# Reading a minibinder interface, mutation by mutation

The target is an NlpC/P60 domain-containing protein from Portibacter, possibly just one domain of it: MESDTERSDRQKRKRIIKTAQKYIGTKYRTGGKTPRGFDCSGFSSYVFSKNNIKLGANSSSQSLQGHPVKIKDLQPGDLIFFGSKKRINHVGIVTKQSRKELRMIHASSSRGIIEEDITNSSYWQKRIVGGRRVI

The starting design is a 63-residue helical minibinder: MTAQEEFQRFVKELAKEASKEILHAADFGAEMIKNAKNEAEARRLLRARQRELRRMLREERRQ

The predicted pose of the binder on its target:
């Protein structure tokens, strides 16, 4: 049976994903942190703030919060970070992780807030830096 | 016009013909330019990102 802690975490994850999905279609805006337009770290910051979790102002600071999570262990509501060896350049909110599929909601510079499958994106896959659980 | 604004205009035109994979590269580049320590670095990144994206588009067209 699911423990009380596991149930609470599952409910919190559902609320975060529901909040994120509410803003699908919102336009991208460099430096954007509100529903008038978001960039990647502004979107994650806004979604989590609506769920009483304060994230850092940029993707680099967000990548140091909570605890690290291996990509295979990501759960809905975890953060996924992309970059190079020395610098974080993008963040998304995980919506699904399985052996067959990795999905996120994020701010795309050309497409606004979208949910998409990145399983077969060689560009994103080569640039995964890590995951973080802040829930 | 800042490097960030210039890049967004470039991406808007790029999106009319670029594949999804190229748009993933554009998403990554937008954050790099935003995170530059000063405007000189932002402009160097802008030019490098534009070159990369144009190269990727040319490579797709050769197929």
């Amino acid at each position: 049976m699911e423990s009380d802690t596991e149930r609470s975490d599952r409910q919190k994850r559902k609320r975060i994903i529901k909040t994120a999905q509410k803003y699908i279609g919102t336009k991208y805006r460099t430096g954007g942190k509100t529903p008038r337009g978001f960039d990647c770290s502004g979107f994650s910051s806004y979604v989590f703030s609506k769920n009483n979790i304060k994230l850092g102002a940029n993707s680099s600071s967000q990548s140091l919060q909570g605890h690290p999570v291996k990509i295979k262990d990501l759960q809905p509501g975890d953060l996924i970070f992309f970059g190079s060896k020395k610098r974080i350049n993008h963040v998304g909110i995980v919506t699904k992780q399985s052996r067959k599929e990795l999905r996120m909601i994020h701010a795309s510079s050309s497409r606004g807030i979208i949910e998409e499958d990145i399983t077969n994106s060689s560009y994103w896959q080569k640039r995964i830096v890590g995951g973080r659980r802040v829930i | 016009m800042t490097a960030q604004e210039e890049f967004q205009r470039f991406v808007k035109e790029l999106a009319k013909e670029a594949s999804k994979e190229i748009l993933h590269a554009a998403d990554f580049g937008a954050e790099m330019i935003k995170n530059a320590k000063n405007e000189a670095e932002a402009r160097r990144l802008l030019r490098a990102r534009q070159r990369e994206l144009r190269r990727m588009l040319r490579e797709e067209r050769r197929q």

Binder helix 2 lies across the target's Ser108 to Arg111 stretch, an aromatic patch of Phe82, Tyr123 and Trp124, and a polar region around Asp39, Cys40 and Ser41. Binder helix 1 meets target Tyr28, Thr30, Ser109 and Ser110.

All structures and binding effects here are computed, not measured. Each design is made from, and compared with, the best one so far, called the baseline.

## Design 1

Q: The claim is that mutating Asp27 to Tyr makes a better binder than the baseline. Agree or disagree?

A: Disagree; it is predicted to bind far worse. In helix 2, Asp27 hydrogen-bonds to target Ser108 and Ser109 and forms a salt bridge with Arg111. The variant cannot be placed reliably, but a bulky, neutral ring probably fits poorly where a small carboxylate has such close polar partners.

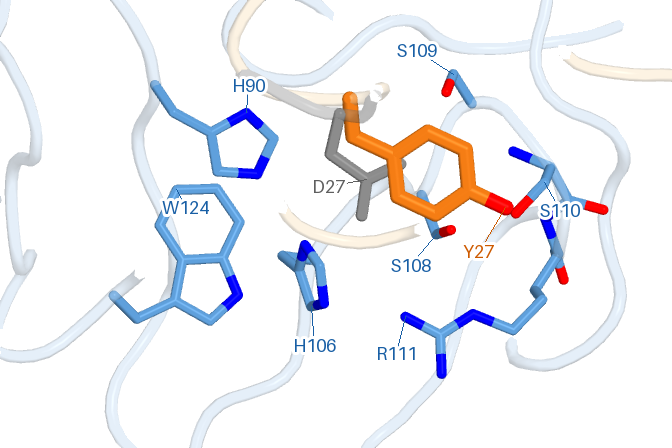
Asp27 to Tyr, overlaid on the earlier pose, with the old side chain gray, the new one orange and target residues, including Ser108, Ser109 and Arg111, blue. Here and below, any dashes link polar atoms that lie close in one sampled model; only those that persist from model to model count as bonds in the text.

## Design 2

Q: When you have a moment, how does the Gln4 to Asn variant compare with the baseline in affinity?

A: It is predicted to outperform the baseline, and replaces it. Both amides rest against target Thr30 from helix 1. Asparagine is one methylene shorter, but the unchanged contact does not explain the gain.

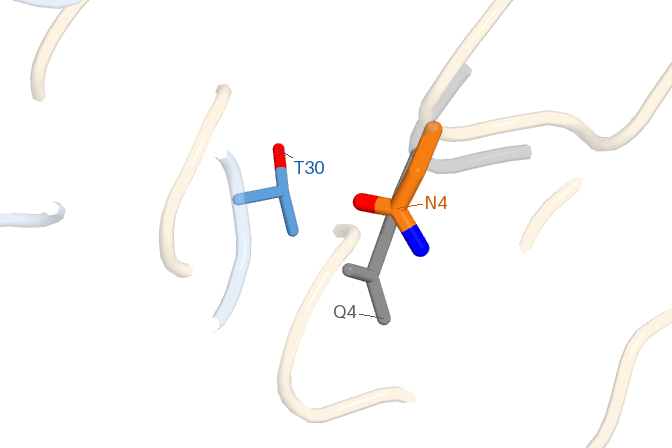
Gln4 to Asn beside target Thr30.

## Design 3

Q: Is this binder improved by His24 to Val?

A: It appears not; predicted binding worsens sharply. In helix 2, His24 lies against target Tyr123 and Trp124 while hydrogen-bonding to Glu116 and Ser121. Valine keeps the aromatic neighbours but cannot make those bonds, and binder Glu21, Leu23 and Asp27 lose some packing. Hydrophobic contact alone seems insufficient here.

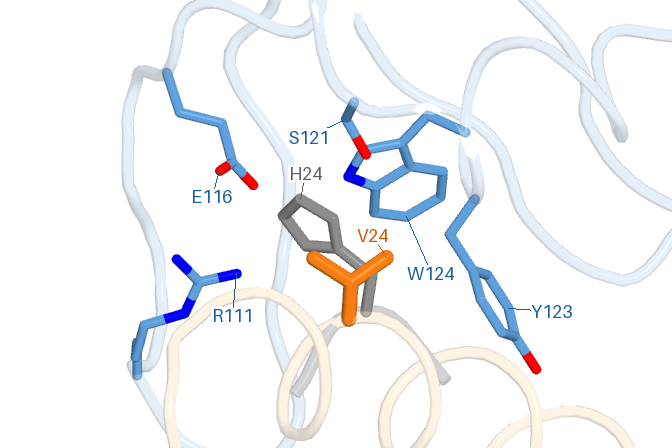
His24 to Val among target Glu116, Ser121, Tyr123 and Trp124.

## Design 4

Q: Would Lys20 to Arg make the binder better?

A: Probably not; predicted binding looks about the same, so Lys20 stays. From helix 2, lysine only grazes target Arg111 and Glu116. Arginine forms a salt bridge with Glu116 and a hydrogen bond to the target's Asp117 backbone, but it also approaches the positive Arg111, which may cancel the benefit.

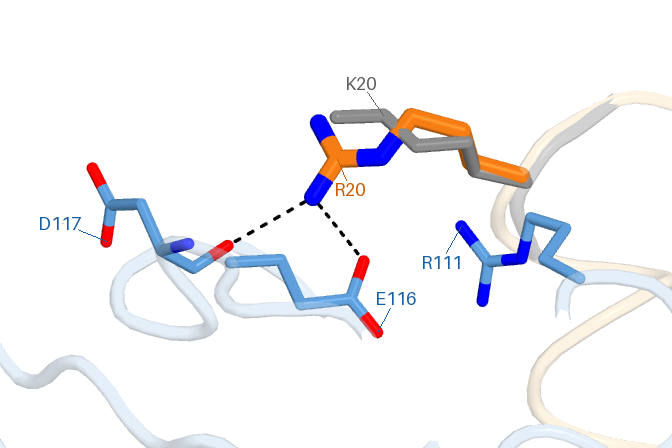
Lys20 to Arg near target Arg111, Glu116 and Asp117.

## Design 5

Q: Do Asn4 to Gln, His24 to Arg and Arg55 to Glu together make the binder–target association less stable?

A: Yes, the modelled association becomes much less stable. Arg24 pairs with target Glu116, but loses histidine's contact with Tyr123 and hydrogen bond to Ser121, and brings positive charge near Arg111. Gln4 undoes an earlier gain, while Glu55, in helix 3, has no lasting target contact. The blame cannot be assigned to one mutation.

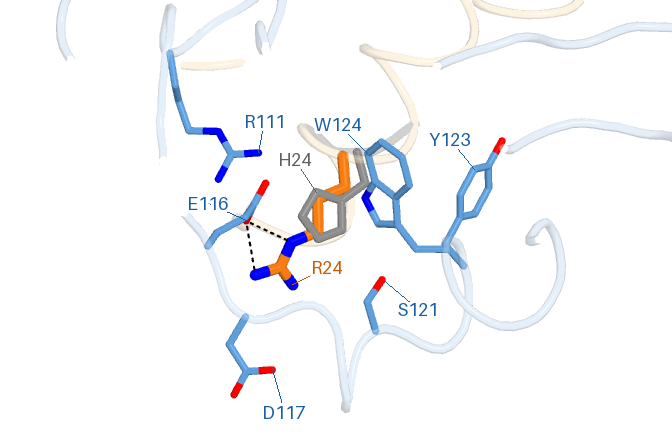
His24 to Arg among target Arg111, Glu116, Ser121 and Trp124.

## Design 6

Q: Weaker or stronger: the binder with Glu21 to Gln, Phe28 to Tyr and Ala30 to Arg?

A: Much weaker, by prediction, and without a dependable pose. All three positions lie in helix 2. In the baseline, Glu21 hydrogen-bonds to target Ser121, Phe28 sits in the aromatic patch, and Ala30 skims target Tyr28 and Ser109. An added hydroxyl or a long arginine might crowd the interface, though neither is tested alone.

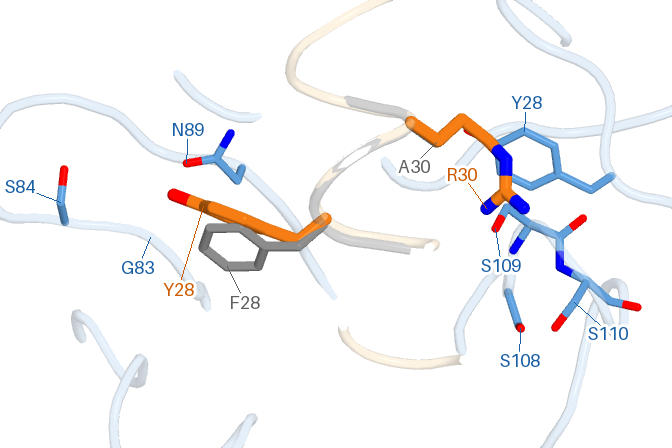
Phe28 to Tyr and Ala30 to Arg, overlaid on the earlier pose near target Tyr28, Gly83, Asn89 and Ser109.

## Design 7

Q: The claim is that the His24 to Tyr variant binds better than the baseline. Agree or disagree?

A: Disagree; its computed binding is worse. Tyrosine keeps the hydrogen bond to target Glu116 but not the one to Ser121, and binder Phe28 loses contact with target Phe82 and Trp124. The larger ring may disturb packing a helical turn away.

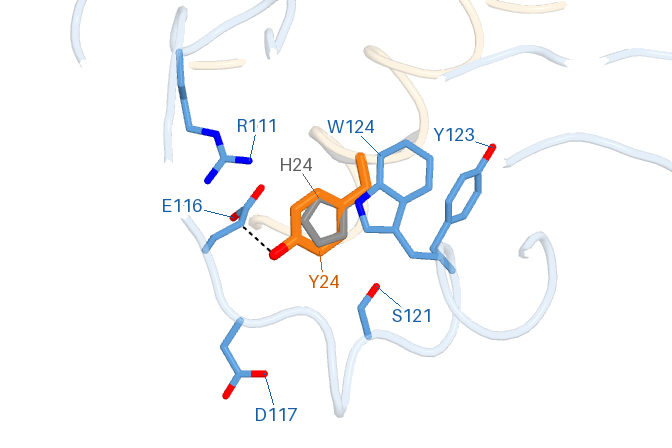
His24 to Tyr among target Glu116, Ser121, Tyr123 and Trp124.

## Design 8

Q: Could you tell me how the Phe28 to Met variant compares with the baseline in affinity?

A: It comes out ahead in predicted affinity and becomes the baseline. Methionine still touches target Phe82, Asn89, Tyr123 and Trp124, though in this model not Gly83 or Arg127. Binder His24 also switches its hydrogen bonds from target Glu116 and Ser121 to Arg111 and Trp124. A flexible hydrophobic chain may settle into this patch more comfortably than a rigid ring.

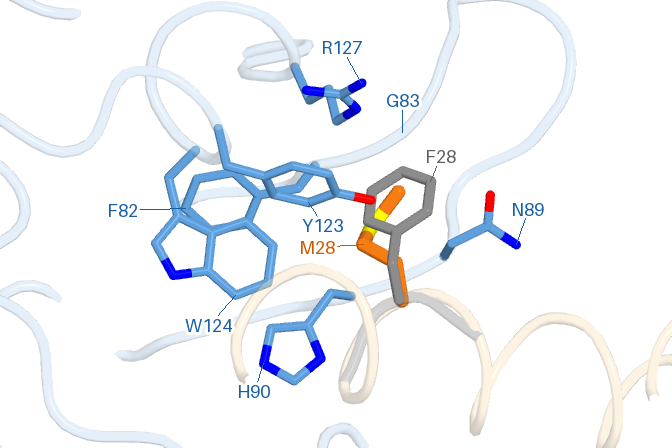
Phe28 to Met among target Phe82, Asn89, Tyr123 and Trp124.

## Design 9

Q: Is this binder improved by Val11 to Ile, Ile33 to Leu and Asn35 to Asp?

A: It appears not; modelled binding is far worse. In helix 1, Ile11 adds target Ser109 to valine's contact with Ser110, while binder Leu23 loses its hold on Ser110. In helix 2, position 33 still has no steady partner, and Asp35 gives up a faint contact with target Ile88. These modest shifts do not explain so large a loss.

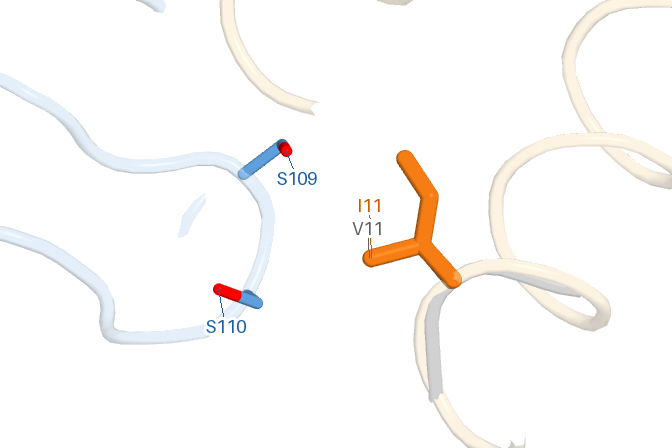
Val11 to Ile beside target Ser109 and Ser110.

## Design 10

Q: Would Ala25 to Lys make the binder better?

A: Probably not; the prediction looks far worse. Ala25 holds its methyl group against target Tyr123 from helix 2. No trustworthy pose emerges with lysine, which plausibly lacks room and may be repelled by nearby target Arg127.

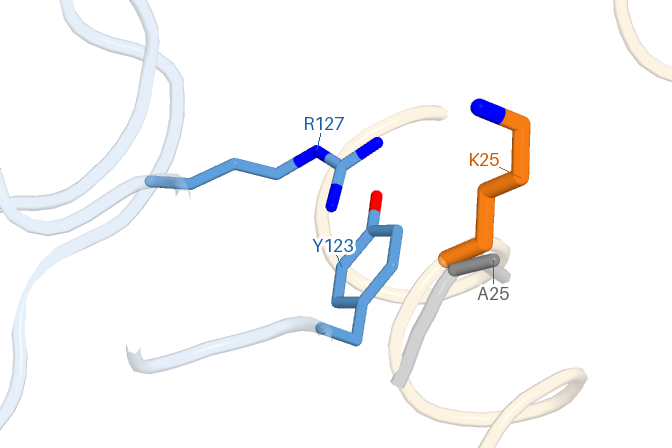
Ala25 to Lys near target Tyr123 and Arg127.

## Design 11

Q: With Met28 now in place, does Lys20 to Arg make the association less stable?

A: No, predicted stability is about the same, and the baseline stands. Both side chains sit near target Arg111, and arginine again adds a salt bridge to Glu116. An extra ion pair need not help, perhaps because it competes with water and has a like charge next door.

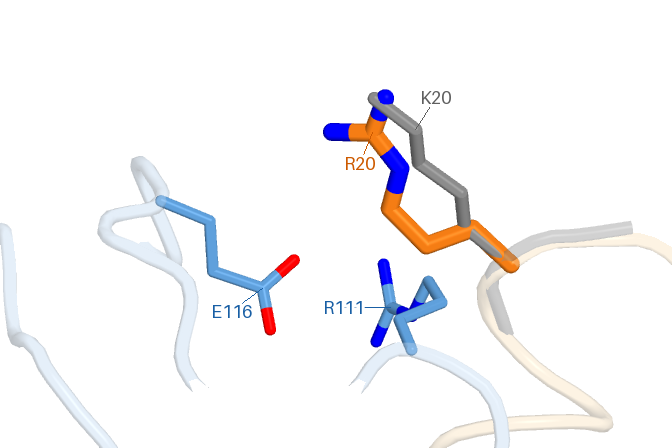
Lys20 to Arg near target Arg111 and Glu116.

## Design 12

Q: Weaker or stronger: the binder with Gln8 to Asp, Met32 to Gln and Lys34 to Ala?

A: Stronger, as modelled, so all three mutations carry forward. In helix 1, position 8 leaves target Tyr28 to lie against Arg29 and Thr30, hydrogen-bonding to the latter's side chain and backbone. In helix 2, Gln32 trades methionine's contact with target Asn89 for a hydrogen bond to Arg87. Ala34 still touches target Thr30 but gives up the salt bridge to Asp39. The new polar contacts may outweigh that loss, although no mutation can be credited alone.

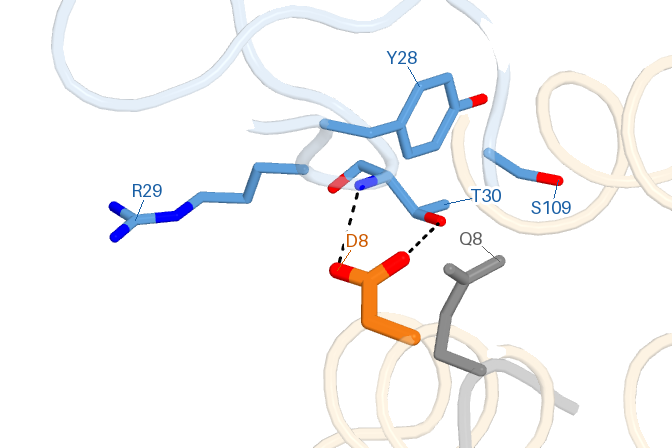
Gln8 to Asp beside target Tyr28, Arg29 and Thr30.

## Design 13

Q: The claim is that Ala15 to Leu, Glu31 to Trp and Ile33 to Val give a better binder than the baseline. Agree or disagree?

A: Disagree; it is expected to bind far worse, and its placement is uncertain. Binder Ala15 and Ile33 only brush the target, whereas Glu31, in helix 2, sits against target Cys40 and hydrogen-bonds to Ser41 and Ser59. Forcing tryptophan into this polar spot is the likeliest cause, though it is not isolated.

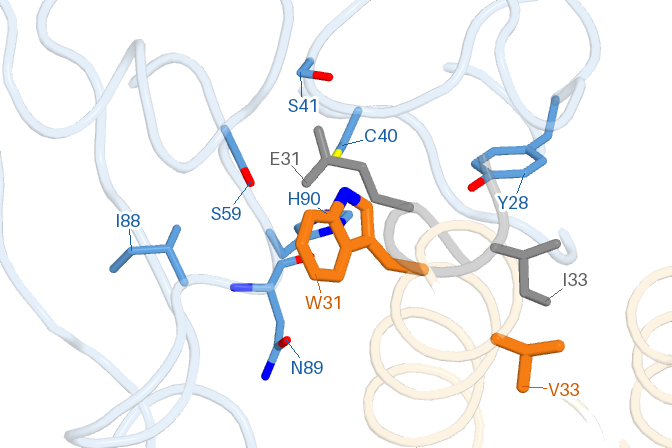
Glu31 to Trp and Ile33 to Val, with target Tyr28, Cys40, Ser41 and Ser59.

## Design 14

Q: When you have a moment, how does the Ala34 to Glu variant compare with the baseline in affinity?

A: It is predicted to fall far short. Glutamate keeps the contact with target Thr30 but puts negative charge beside Asp39, once the partner of binder Lys34. Binder Asp8 also loses packing against target Arg29 and Thr30 and its bond to the Thr30 backbone, suggesting that repulsion unsettles this region.

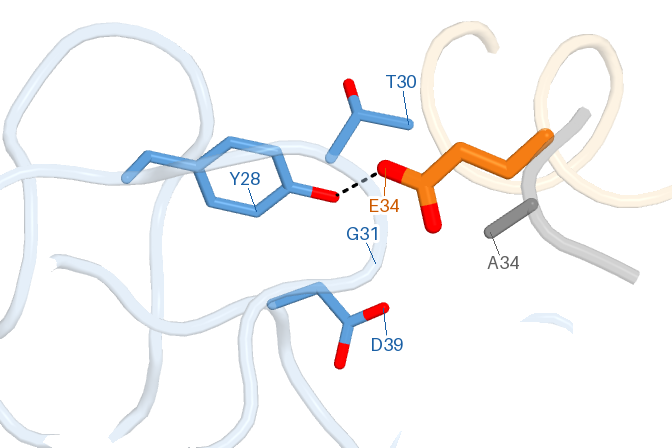
Ala34 to Glu near target Thr30 and Asp39.

## Design 15

Q: Is this binder improved by Asn4 to His, Lys20 to Tyr and Ala25 to Gly?

A: It appears not; computed binding worsens greatly. His4 still meets target Thr30, and Tyr20 replaces a like-charge encounter with packing against target Arg111. However, Gly25 nearly loses target Tyr123, and binder Asp8 sheds the same contacts as in design 14. Glycine also tends to destabilize helices, so several causes are possible.

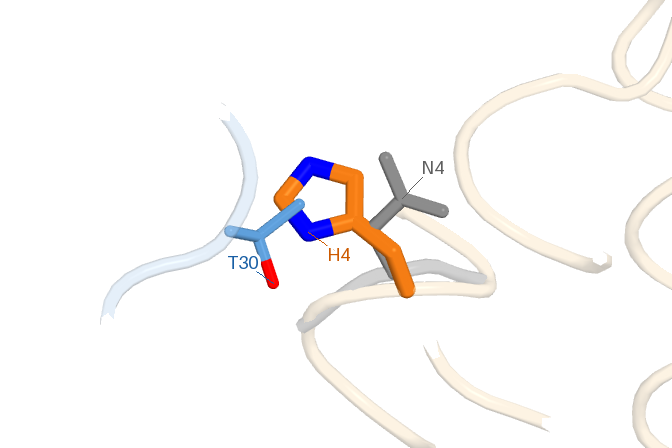
Asn4 to His beside target Thr30, with the old binder overlaid on the new pose.

## Design 16

Q: Would Asn4 to Ser, Met28 to Phe and Ala34 to Lys make the binder better?

A: Probably not; predicted binding looks far worse. Lys34 regains its salt bridge to target Asp39, and Phe28 touches the same residues as Met28 does in this baseline. Yet Ser4 loses target Thr30, and binder Asp8 again loosens its grip there. Design 8 suggests that restoring phenylalanine contributes, but the effects are not separated here.

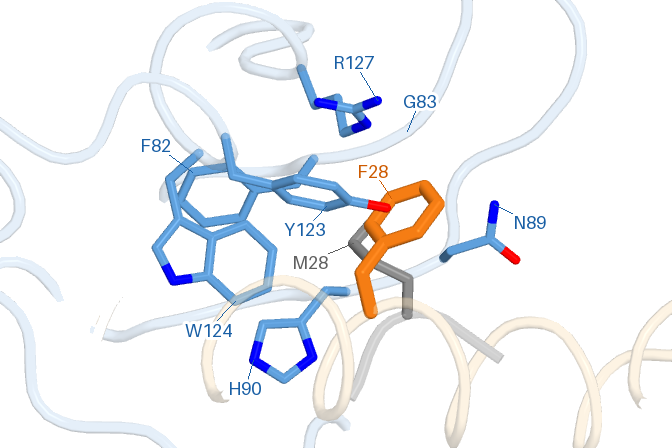
Met28 to Phe among target Phe82, Tyr123, Trp124 and Arg127.

## What this target wants

The best overall is design 12, predicted to bind far better than the start, with a confidently modelled interface. It carries Gln4 to Asn, Gln8 to Asp, Phe28 to Met, Met32 to Gln and Lys34 to Ala.

Its sequence is: MTANEEFDRFVKELAKEASKEILHAADMGAEQIANAKNEAEARRLLRARQRELRRMLREERRQ

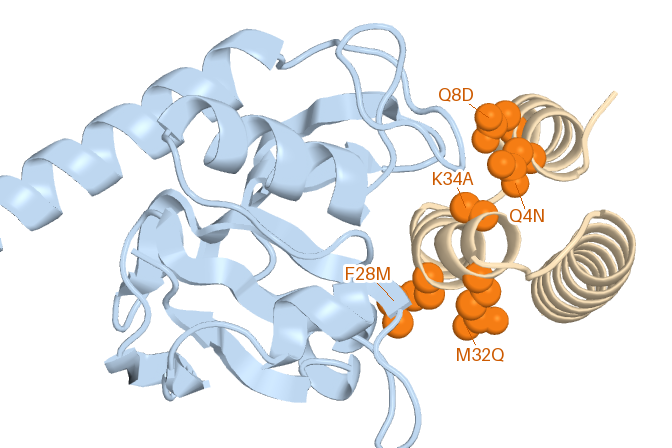
The final complex, with the target pale blue, the binder pale orange and side chains that differ from the start as orange spheres.

The predictions favor an interface carried by binder helix 2. Asp27 and Glu31 offer carboxylates to target serines, while His24 combines aromatic packing with hydrogen bonding. A small Ala25 suits target Tyr123, and flexible, hydrophobic Met28 does better than phenylalanine in the aromatic patch. At the edges, they favor Asn4 and, as a set, Asp8, Gln32 and Ala34, which bring hydrogen bonds to target Thr30 and Arg87.

They disfavor tyrosine at binder position 27, valine or tyrosine at 24, lysine at 25 and glutamate at 34, and probably tryptophan at 31. An added salt bridge is no guarantee of better predicted binding, so each mutation is best judged together with what its neighbours gain or lose.